# Nanobody mutations against ribosomal protein bS6

The target is small ribosomal subunit protein bS6 from an Opitutae bacterium: MSKRNYKATMVLDPRGNEGGSDEFISQMSDVIRSVDGEVKKVENLGPQDFARKSSSNLSNGVYFQFDIEADPMLPSRLLEKLSLEKKLDRIVVERL

The starting nanobody, numbered sequentially rather than by an antibody scheme: EVQLVESGGGLVQAGGSLRLSCVASGIITDSDVMAWYRQPPGNERDWVATILGRNLLYADSVKGRFTVSRDNAKNTLYLQMNSLEPEDTATYYCWDNKNKIWGQGTLVTVSS

Folding the sequences together gives this model.
Amino acid sequence: MSKRNYKATMVLDPRGNEGGSDEFISQMSDVIRSVDGEVKKVENLGPQDFARKSSSNLSNGVYFQFDIEADPMLPSRLLEKLSLEKKLDRIVVERL
Amino acid sequence: EVQLVESGGGLVQAGGSLRLSCVASGIITDSDVMAWYRQPPGNERDWVATILGRNLLYADSVKGRFTVSRDNAKNTLYLQMNSLEPEDTATYYCWDNKNKIWGQGTLVTVSS
């Protein structure tokens, strides 16, 4: 399959954010690479209040955004791999 | 061995809706990653949506228009497609990520 560009937004659970942003970025980059993704860019968006558009009980989190080049199987592979990460609050994957 | 069978494709006018079904021959659970892909005419198969339990992922081009869901009692994965556009014309495939199995596909044609 030909390569596509993806943007993955990951929210780190603040209860588990003891290792710092650089460690999380390194770990998540390794996970992305293990499912044949190439990390093109990483941004630390820092702490965000997710409740701005919602009345739900959304928790605070540290937001990271990864630009990934990979085949179209990446979102399914990545979601499966990250489901084992207890620190990850949520993930959003976009095809650019 | 798990097999996947899609159905519900057809011809629809732009702005219309369709619901696709994917029936699995084996048991599927909330711990199974399932997905929808589509192959437009003359193009490669591309990602549409992925579901794992309560985690739902969508390609940007379908977000807000398509909804992926599952009914574990029926071993069925669904794709509700609303506000269809001609660019949504494709063969739609169900994918079981754990077993690495594709369905046979169901054709969706959206006329202008």

All structures and binding effects here are computed, and none has been measured.

## Round 1: p.Asn55Ile and p.Trp95Phe

The binder's Asn55, in CDR2, rests against target Leu79, and its Trp95, in CDR3, against target Met73. They become isoleucine and phenylalanine.

Computed binding goes down sharply, and the variant cannot be placed reliably on the target. A smaller ring may cover Met73 poorly, but either mutation could be responsible. The starting design stays.

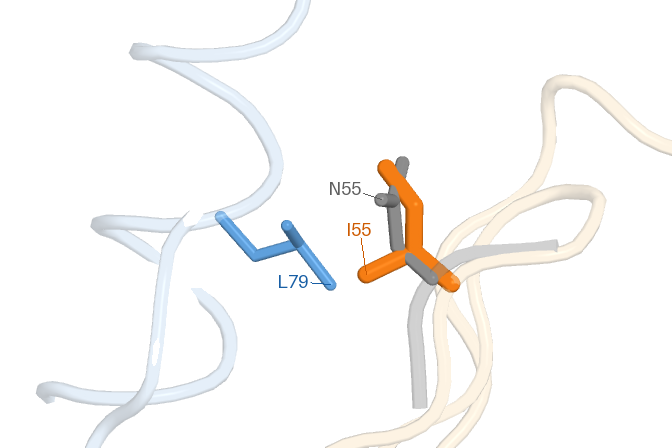
Close-up of p.Asn55Ile near target Leu79, overlaid on the earlier pose, with the old side chain gray, the new one orange and target residues blue. These views use one predicted model apiece and draw its polar contacts as dashes; the text goes by what most predictions agree on, which may be fewer bonds.

## Round 2: p.Ala59Gly

Binder Ala59, in CDR2, has no lasting contact with the target. Glycine removes its methyl group.

Computed binding goes up, making this the best design so far. Gly59 forms a backbone hydrogen bond with target Leu96, which binder Trp47 now also touches. Binder Asp60 escapes a like-charge encounter with target Glu94, although the binder loses Tyr37's hydrogen bond to Ser76 and Asp46's salt bridge to Arg95. Glycine's flexibility may let the backbones approach.

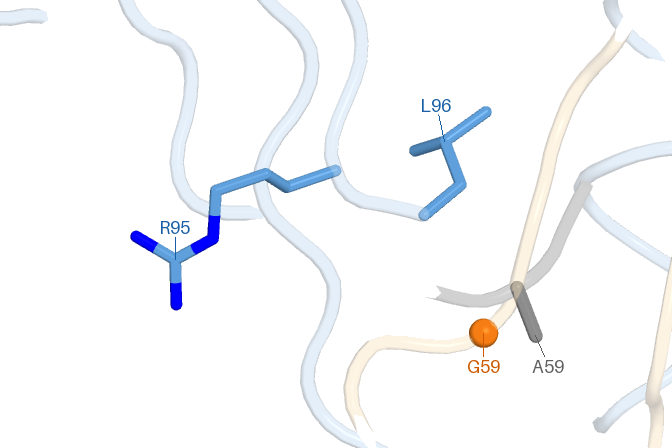
The p.Ala59Gly site with target Arg95 and Leu96.

## Round 3: p.Leu52Ile and p.Leu57Phe

Both CDR2 leucines touch target Leu79, with Leu52 also reaching Leu88 and Leu57 reaching Leu96. The mutations move a branch point and add an aromatic ring.

The pair sends computed binding far down, leaving no dependable pose. Both replacements are hydrophobic, so shape is the likelier problem, though at which position is unclear. Neither is kept.

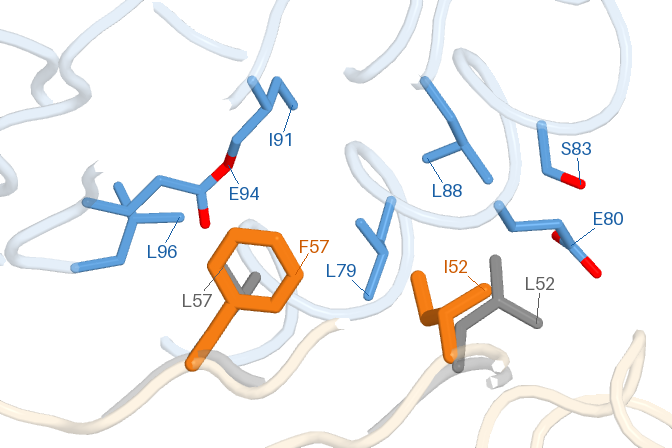
Overlay of p.Leu52Ile and p.Leu57Phe on the earlier pose, near target Leu79, Leu88 and Leu96.

## Round 4: p.Asn55Gln and p.Asn97Gln

Binder Asn55 touches target Leu79, while Asn97, in CDR3, lies against Ser76 and hydrogen-bonds to Glu80. Each grows by a methylene group.

Computed binding goes down steeply, and both mutations are dropped. With the pose uncertain, no contacts explain the loss. Both unfavorable pairs involving Asn55 hint at a sensitive position without proving it.

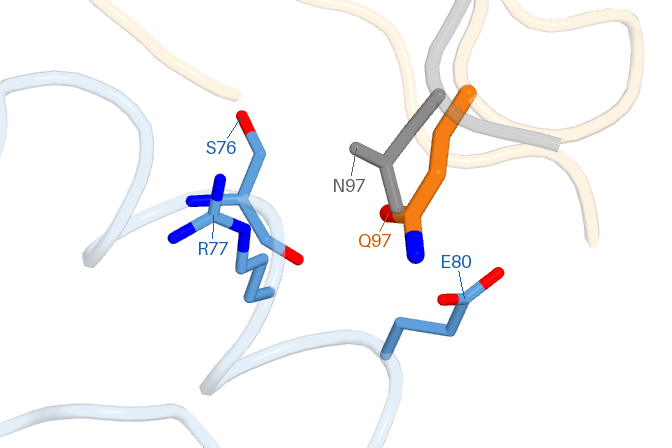
Overlay of p.Asn97Gln on the earlier pose, beside target Ser76, Arg77 and Glu80.

## Round 5: p.Trp95Pro

Binder Trp95, which lies against target Met73, now changes alone, to proline.

The result is a large step down in computed binding, with no credible placement. Proline removes both the broad ring and the backbone NH, so it may harm the nanobody's fold as well as the contact. Tryptophan stays.

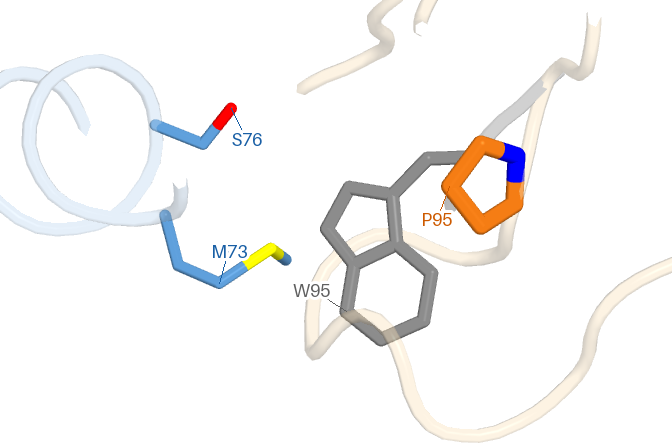
Overlay of p.Trp95Pro on the earlier pose, with target Met73 and Ser76.

## Round 6: p.Arg54Gly

Binder Arg54, in CDR2, does not consistently touch the target. Glycine strips away its side chain.

Computed binding goes down a long way, so arginine is retained. Gly54 makes no contact either, but several effects of round 2 reverse: binder Trp47 leaves target Leu96, Asp60 again nears target Glu94, and the lost hydrogen bond and salt bridge return. A looser loop may be shifting the pose indirectly.

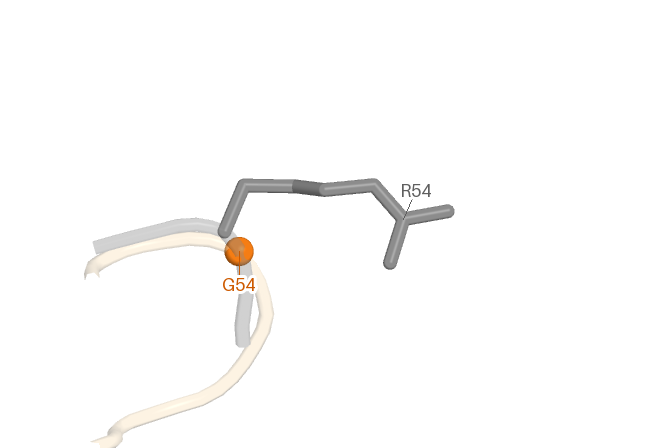
The p.Arg54Gly site, with no target residue near enough to draw.

## Round 7: p.Tyr58Arg and p.Asn97Gln

Binder Tyr58, in CDR2, only grazes target Leu96, and Asn97 contacts target Ser76 and Glu80. They become arginine and glutamine.

Together they take computed binding up, and both join the best design so far. Gln97 keeps the hydrogen bond to Glu80 and lies along target Ser76, Arg77 and Glu80, presumably helped by its length. Arg58 just brushes target Val93, and binder Trp47 moves there from Leu96. Binder Tyr37 and Asp46 regain their bonds to Ser76 and Arg95. This round cannot divide the credit, but it casts suspicion on p.Asn55Gln in round 4.

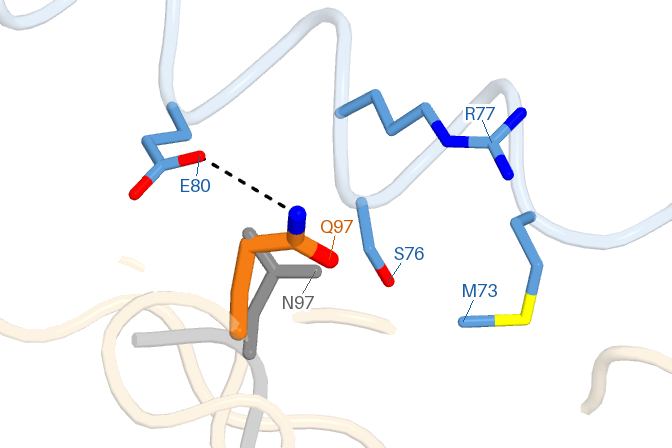
The p.Asn97Gln site among target Met73, Ser76, Arg77 and Glu80.

## Round 8: p.Arg58Tyr

Binder Arg58, in slight contact with target Val93, reverts to tyrosine while Gln97 remains.

Computed binding goes down. Tyr58 skims target Val93 and Glu94, binder Trp47 gains target Tyr6, and binder Thr50 loses target Leu79. The reversal shows that position 58 matters by itself, although its light contacts hardly explain why. Arginine is kept.

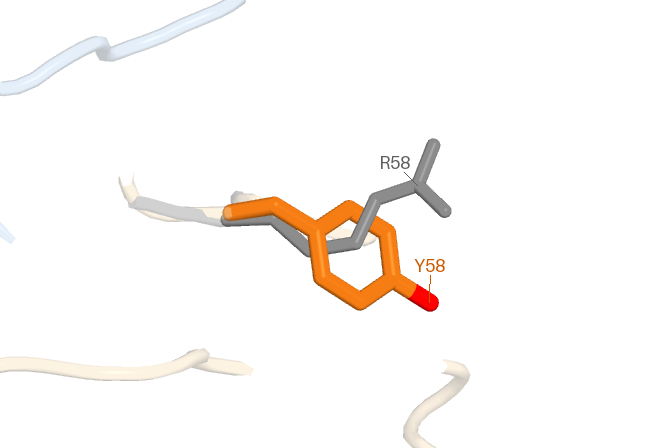
The p.Arg58Tyr site, with no target residue within drawing range.

## Round 9: p.Leu57Trp

Binder Leu57 sits between helical Leu79 and strand residues Ile91, Val92 and Val93 of the target. Tryptophan offers a much larger hydrophobic surface.

Down goes computed binding, by a wide margin, and the pose becomes unreliable. The rigid ring probably does not fit between helix and strand. Leucine remains.

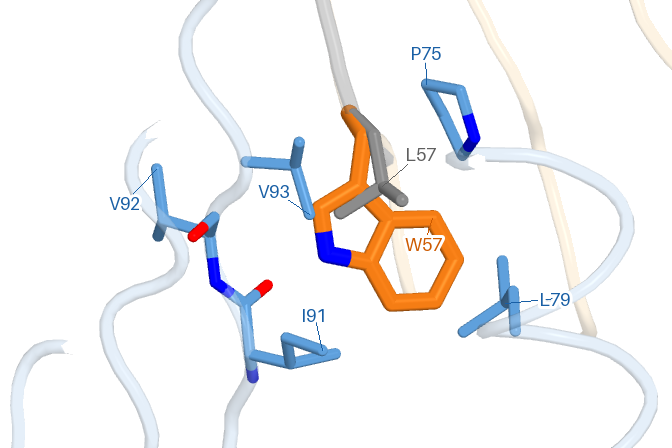
Overlay of p.Leu57Trp on the earlier pose, among target Pro75, Leu79, Ile91, Val92 and Val93.

## Round 10: p.Gly53Ser

Binder Gly53, in CDR2, makes no regular contact with the target. Serine adds a small polar side chain.

Computed binding goes up, and Ser53 enters the best design so far. It makes no contact itself, but binder Arg58 now forms backbone hydrogen bonding with target Ile91. Binder Leu57 trades target Val93 for Arg90, Trp47 gains target Tyr6, and Leu52 leaves target Leu79. Serine may restrict the loop to a shape that pairs better with the target's strand.

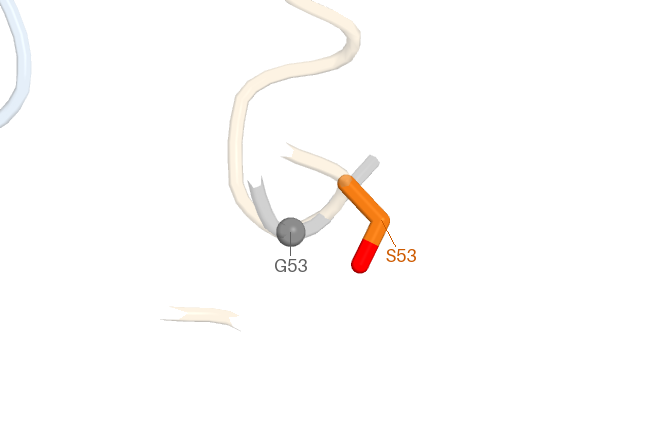
The p.Gly53Ser site, too far from the target for any of its residues to be drawn.

## Round 11: p.Arg58Tyr

Binder Arg58 now pairs through its backbone with target Ile91 and Val93. Tyrosine is tried in this new setting.

This time computed binding goes down heavily, and Arg58 stays. Tyr58 lacks the backbone bonds and merely skirts target Val93, Glu94 and Arg95. Binder Trp47 loses Val93 and Thr50 loses Leu79, while Leu52 and Leu57 recover earlier contacts. The ring seems to disturb the pairing, which would explain why it costs more now.

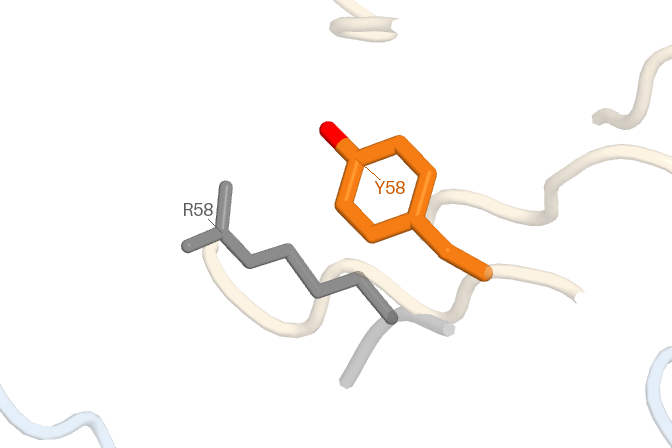
The p.Arg58Tyr site, with the old binder overlaid on the new pose and no target residue close enough to show.

## Round 12: p.Leu57Arg

Binder Leu57, nestled against target Leu79, Arg90 and Ile91, is exchanged for a long, positively charged side chain.

Computed binding goes far down, with no trustworthy pose, and the mutation is discarded. A charge is probably costly among these hydrophobic residues, especially beside the target's own positive Arg90.

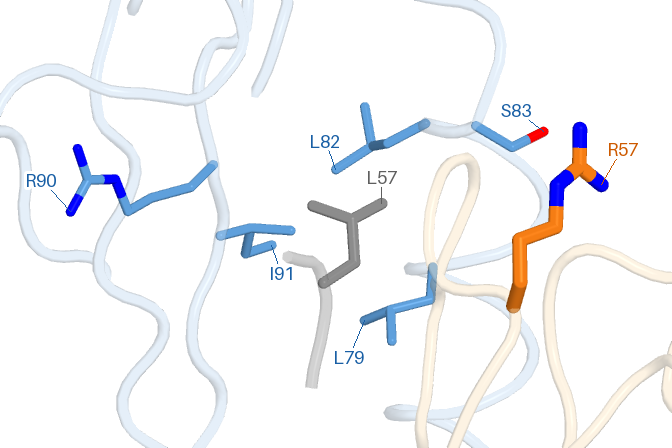
Overlay of p.Leu57Arg on the earlier pose, near target Leu79, Arg90 and Ile91.

## Round 13: p.Leu56Ile and p.Gln97Asn

Binder Leu56, in CDR2, leans on target Arg90, while Gln97 spans target Ser76, Arg77 and Glu80. They become isoleucine and asparagine.

The combination brings computed binding down and is set aside. Ile56 has no persistent contact, and Asn97 keeps Ser76 and the Glu80 hydrogen bond but no longer reaches Arg77. Binder Leu57 also shifts away from Arg90. Both replacements have less reach, and either could account for the loss.

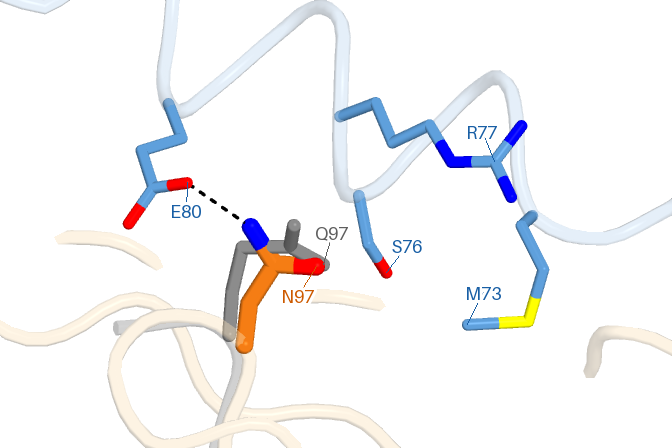
The p.Gln97Asn site with target Met73, Ser76, Arg77 and Glu80.

## Round 14: p.Leu57Ile and p.Arg58Met

Binder Leu57 contacts target Leu79, Arg90 and Ile91, and Arg58 is backbone-bonded to Ile91 and Val93. Isoleucine and methionine replace them.

Computed binding goes down, so both originals stay. Ile57 only grazes Ile91, while Met58 settles against target Pro75, Leu79, Ile91 and Val93. The backbone bonds at 58 disappear, as do binder Asp60's backbone bond to Val93 and Ser61's contact with target Arg95. The new hydrophobic contacts apparently fail to repay these losses, though neither mutation is tested alone.

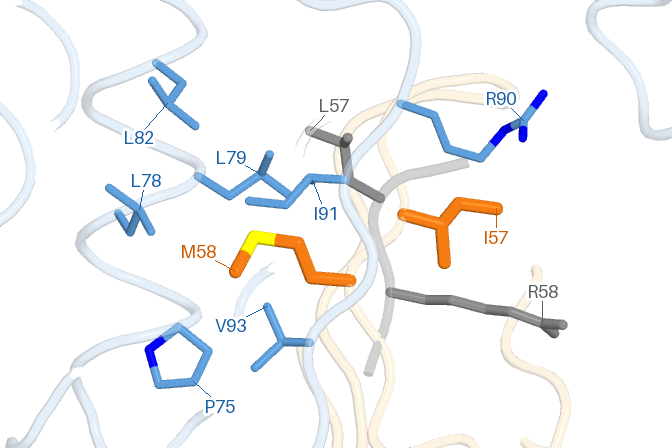
The p.Leu57Ile and p.Arg58Met sites, with target Pro75, Leu79, Ile91 and Val93.

## Round 15: p.Arg58Ala

Binder Arg58, whose backbone bonds to target Ile91 and Val93, is trimmed to alanine.

Computed binding holds about level, and the best design so far keeps arginine. Ala58 touches target Leu79 and Val93 in place of the backbone bonds. Binder Asn55 gains a hydrogen bond to target Ser55, while binder Leu57 loses its contacts with Leu79, Arg90 and Ile91. Arginine's charge thus seems dispensable, and a small residue may support an alternative fit that tyrosine cannot.

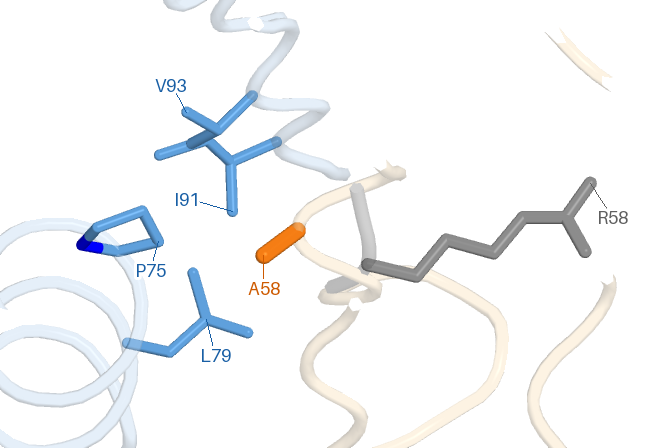
The p.Arg58Ala site with target Pro75, Leu79, Ile91 and Val93.

## Round 16: p.Leu57Trp

Since round 9, binder Leu57 has shifted to lie against target Leu79, Arg90 and Ile91. Tryptophan is tested in these surroundings.

Again computed binding goes down sharply, without a convincing pose. The shift appears to have opened no room for so large a ring, and leucine stays.

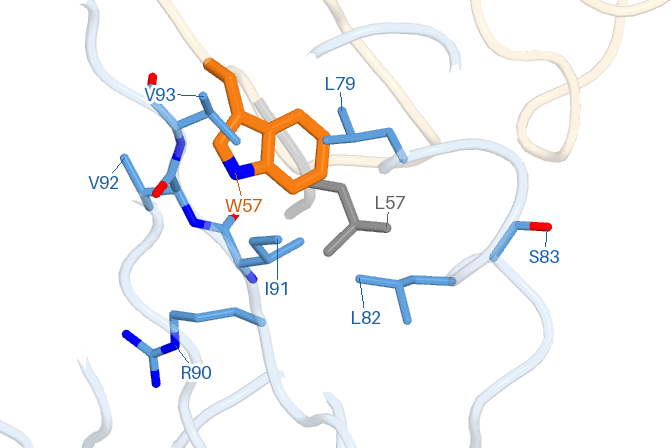
Overlay of p.Leu57Trp on the earlier pose, with target Leu79, Arg90 and Ile91.

## Round 17: p.Lys98Asn

Binder Lys98, in CDR3, has only marginal contact with target Glu80. Asparagine is shorter and neutral.

A steep move down in computed binding follows, so lysine is kept. Asn98 makes no lasting contact, and the binder also loses Val33's contact with Ser76, Glu44's with Met1, and Arg58's backbone bond to Ile91. Lysine may attract the negative Glu80 from a distance, though so light a contact does not fully explain the loss.

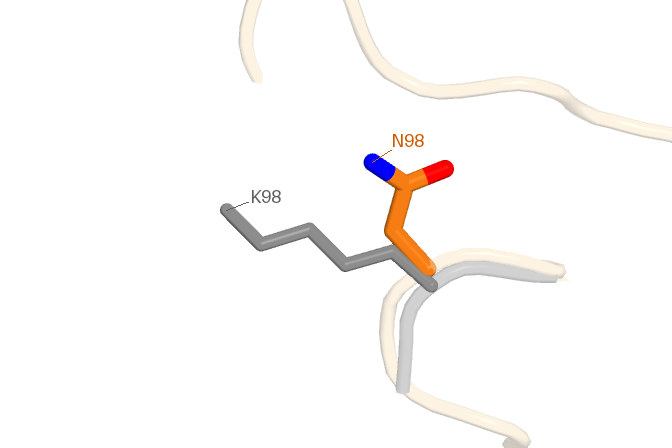
The p.Lys98Asn site, with the old binder overlaid on the new pose and no target residue near enough to draw.

## Round 18: p.Ala35His

Binder Ala35, in CDR1, just reaches target Ser76. Histidine puts a ring in that space.

Computed binding goes down greatly, and the mutation is not adopted. His35 and binder Tyr37 press against Ser76, and binder Glu44 gains a salt bridge to target Arg4. However, binder Val33 loses Ser76, Tyr37 its close fit against Pro72, and Glu44 its contact with Met1. The ring probably wedges the helix away from its neighbors.

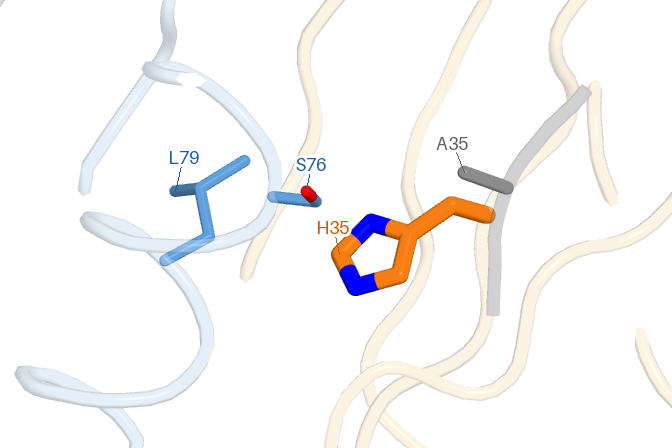
The p.Ala35His site beside target Ser76 and Leu79.

## Round 19: p.Leu57Asn and p.Arg58Tyr

Binder Leu57 lies against target Leu79, Arg90 and Ile91, and Arg58 pairs with the target's strand. They become asparagine and tyrosine.

Computed binding goes far down, no reliable pose emerges, and neither mutation is kept. Tyrosine alone is already costly here, so asparagine's share is unknown, although a polar amide would seem ill suited to this patch.

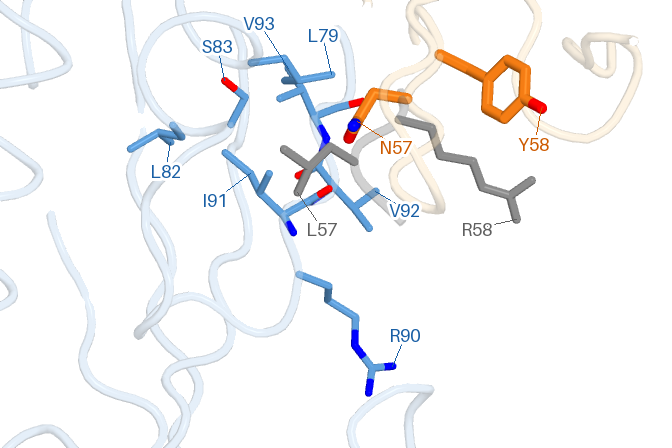
Overlay of p.Leu57Asn and p.Arg58Tyr on the earlier pose, near target Leu79, Arg90, Ile91 and Val93.

## What the target wants from a binder

The best design overall comes from round 10 and carries p.Gly53Ser, p.Tyr58Arg, p.Ala59Gly and p.Asn97Gln. Its computed binding is far above the start, and its interface is predicted with confidence.

Its sequence: EVQLVESGGGLVQAGGSLRLSCVASGIITDSDVMAWYRQPPGNERDWVATILSRNLLRGDSVKGRFTVSRDNAKNTLYLQMNSLEPEDTATYYCWDQKNKIWGQGTLVTVSS

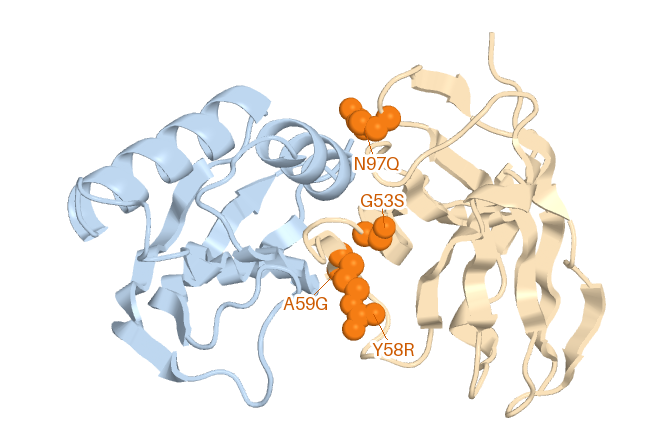
The final complex, with the target pale blue, the binder pale orange and side chains that differ from the start as orange spheres.

Along the target's helix, the predictions favor aromatic residues against Met73 and Pro75, supplied by binder Tyr37, Trp47, Trp95 and Trp102. Target Ser76 takes hydrogen bonds from binder Tyr37 and Thr50, with a small residue at 35 leaving room. Target Glu80 suits polar and positive partners: binder Gln97 hydrogen-bonds to it, Lys100 forms a salt bridge, and Lys98 sits nearby. Binder Asp46 complements target Arg4 and Arg95, though it is never varied.

At the target's strand, the predictions favor backbone pairing with Ile91 and Val93 through binder positions 58 and 60. Leucine suits position 57, against target Leu79, Arg90 and Ile91, and arginine or alanine serves at 58. Binder Ser53, Arg54 and Gly59 seem to help by shaping CDR2.

The predictions disfavor tryptophan or arginine at binder position 57, tyrosine at 58, histidine at 35, glycine at 54, proline at 95 and asparagine at 98. Changes to Asn55 also merit caution, although they are tested only in pairs.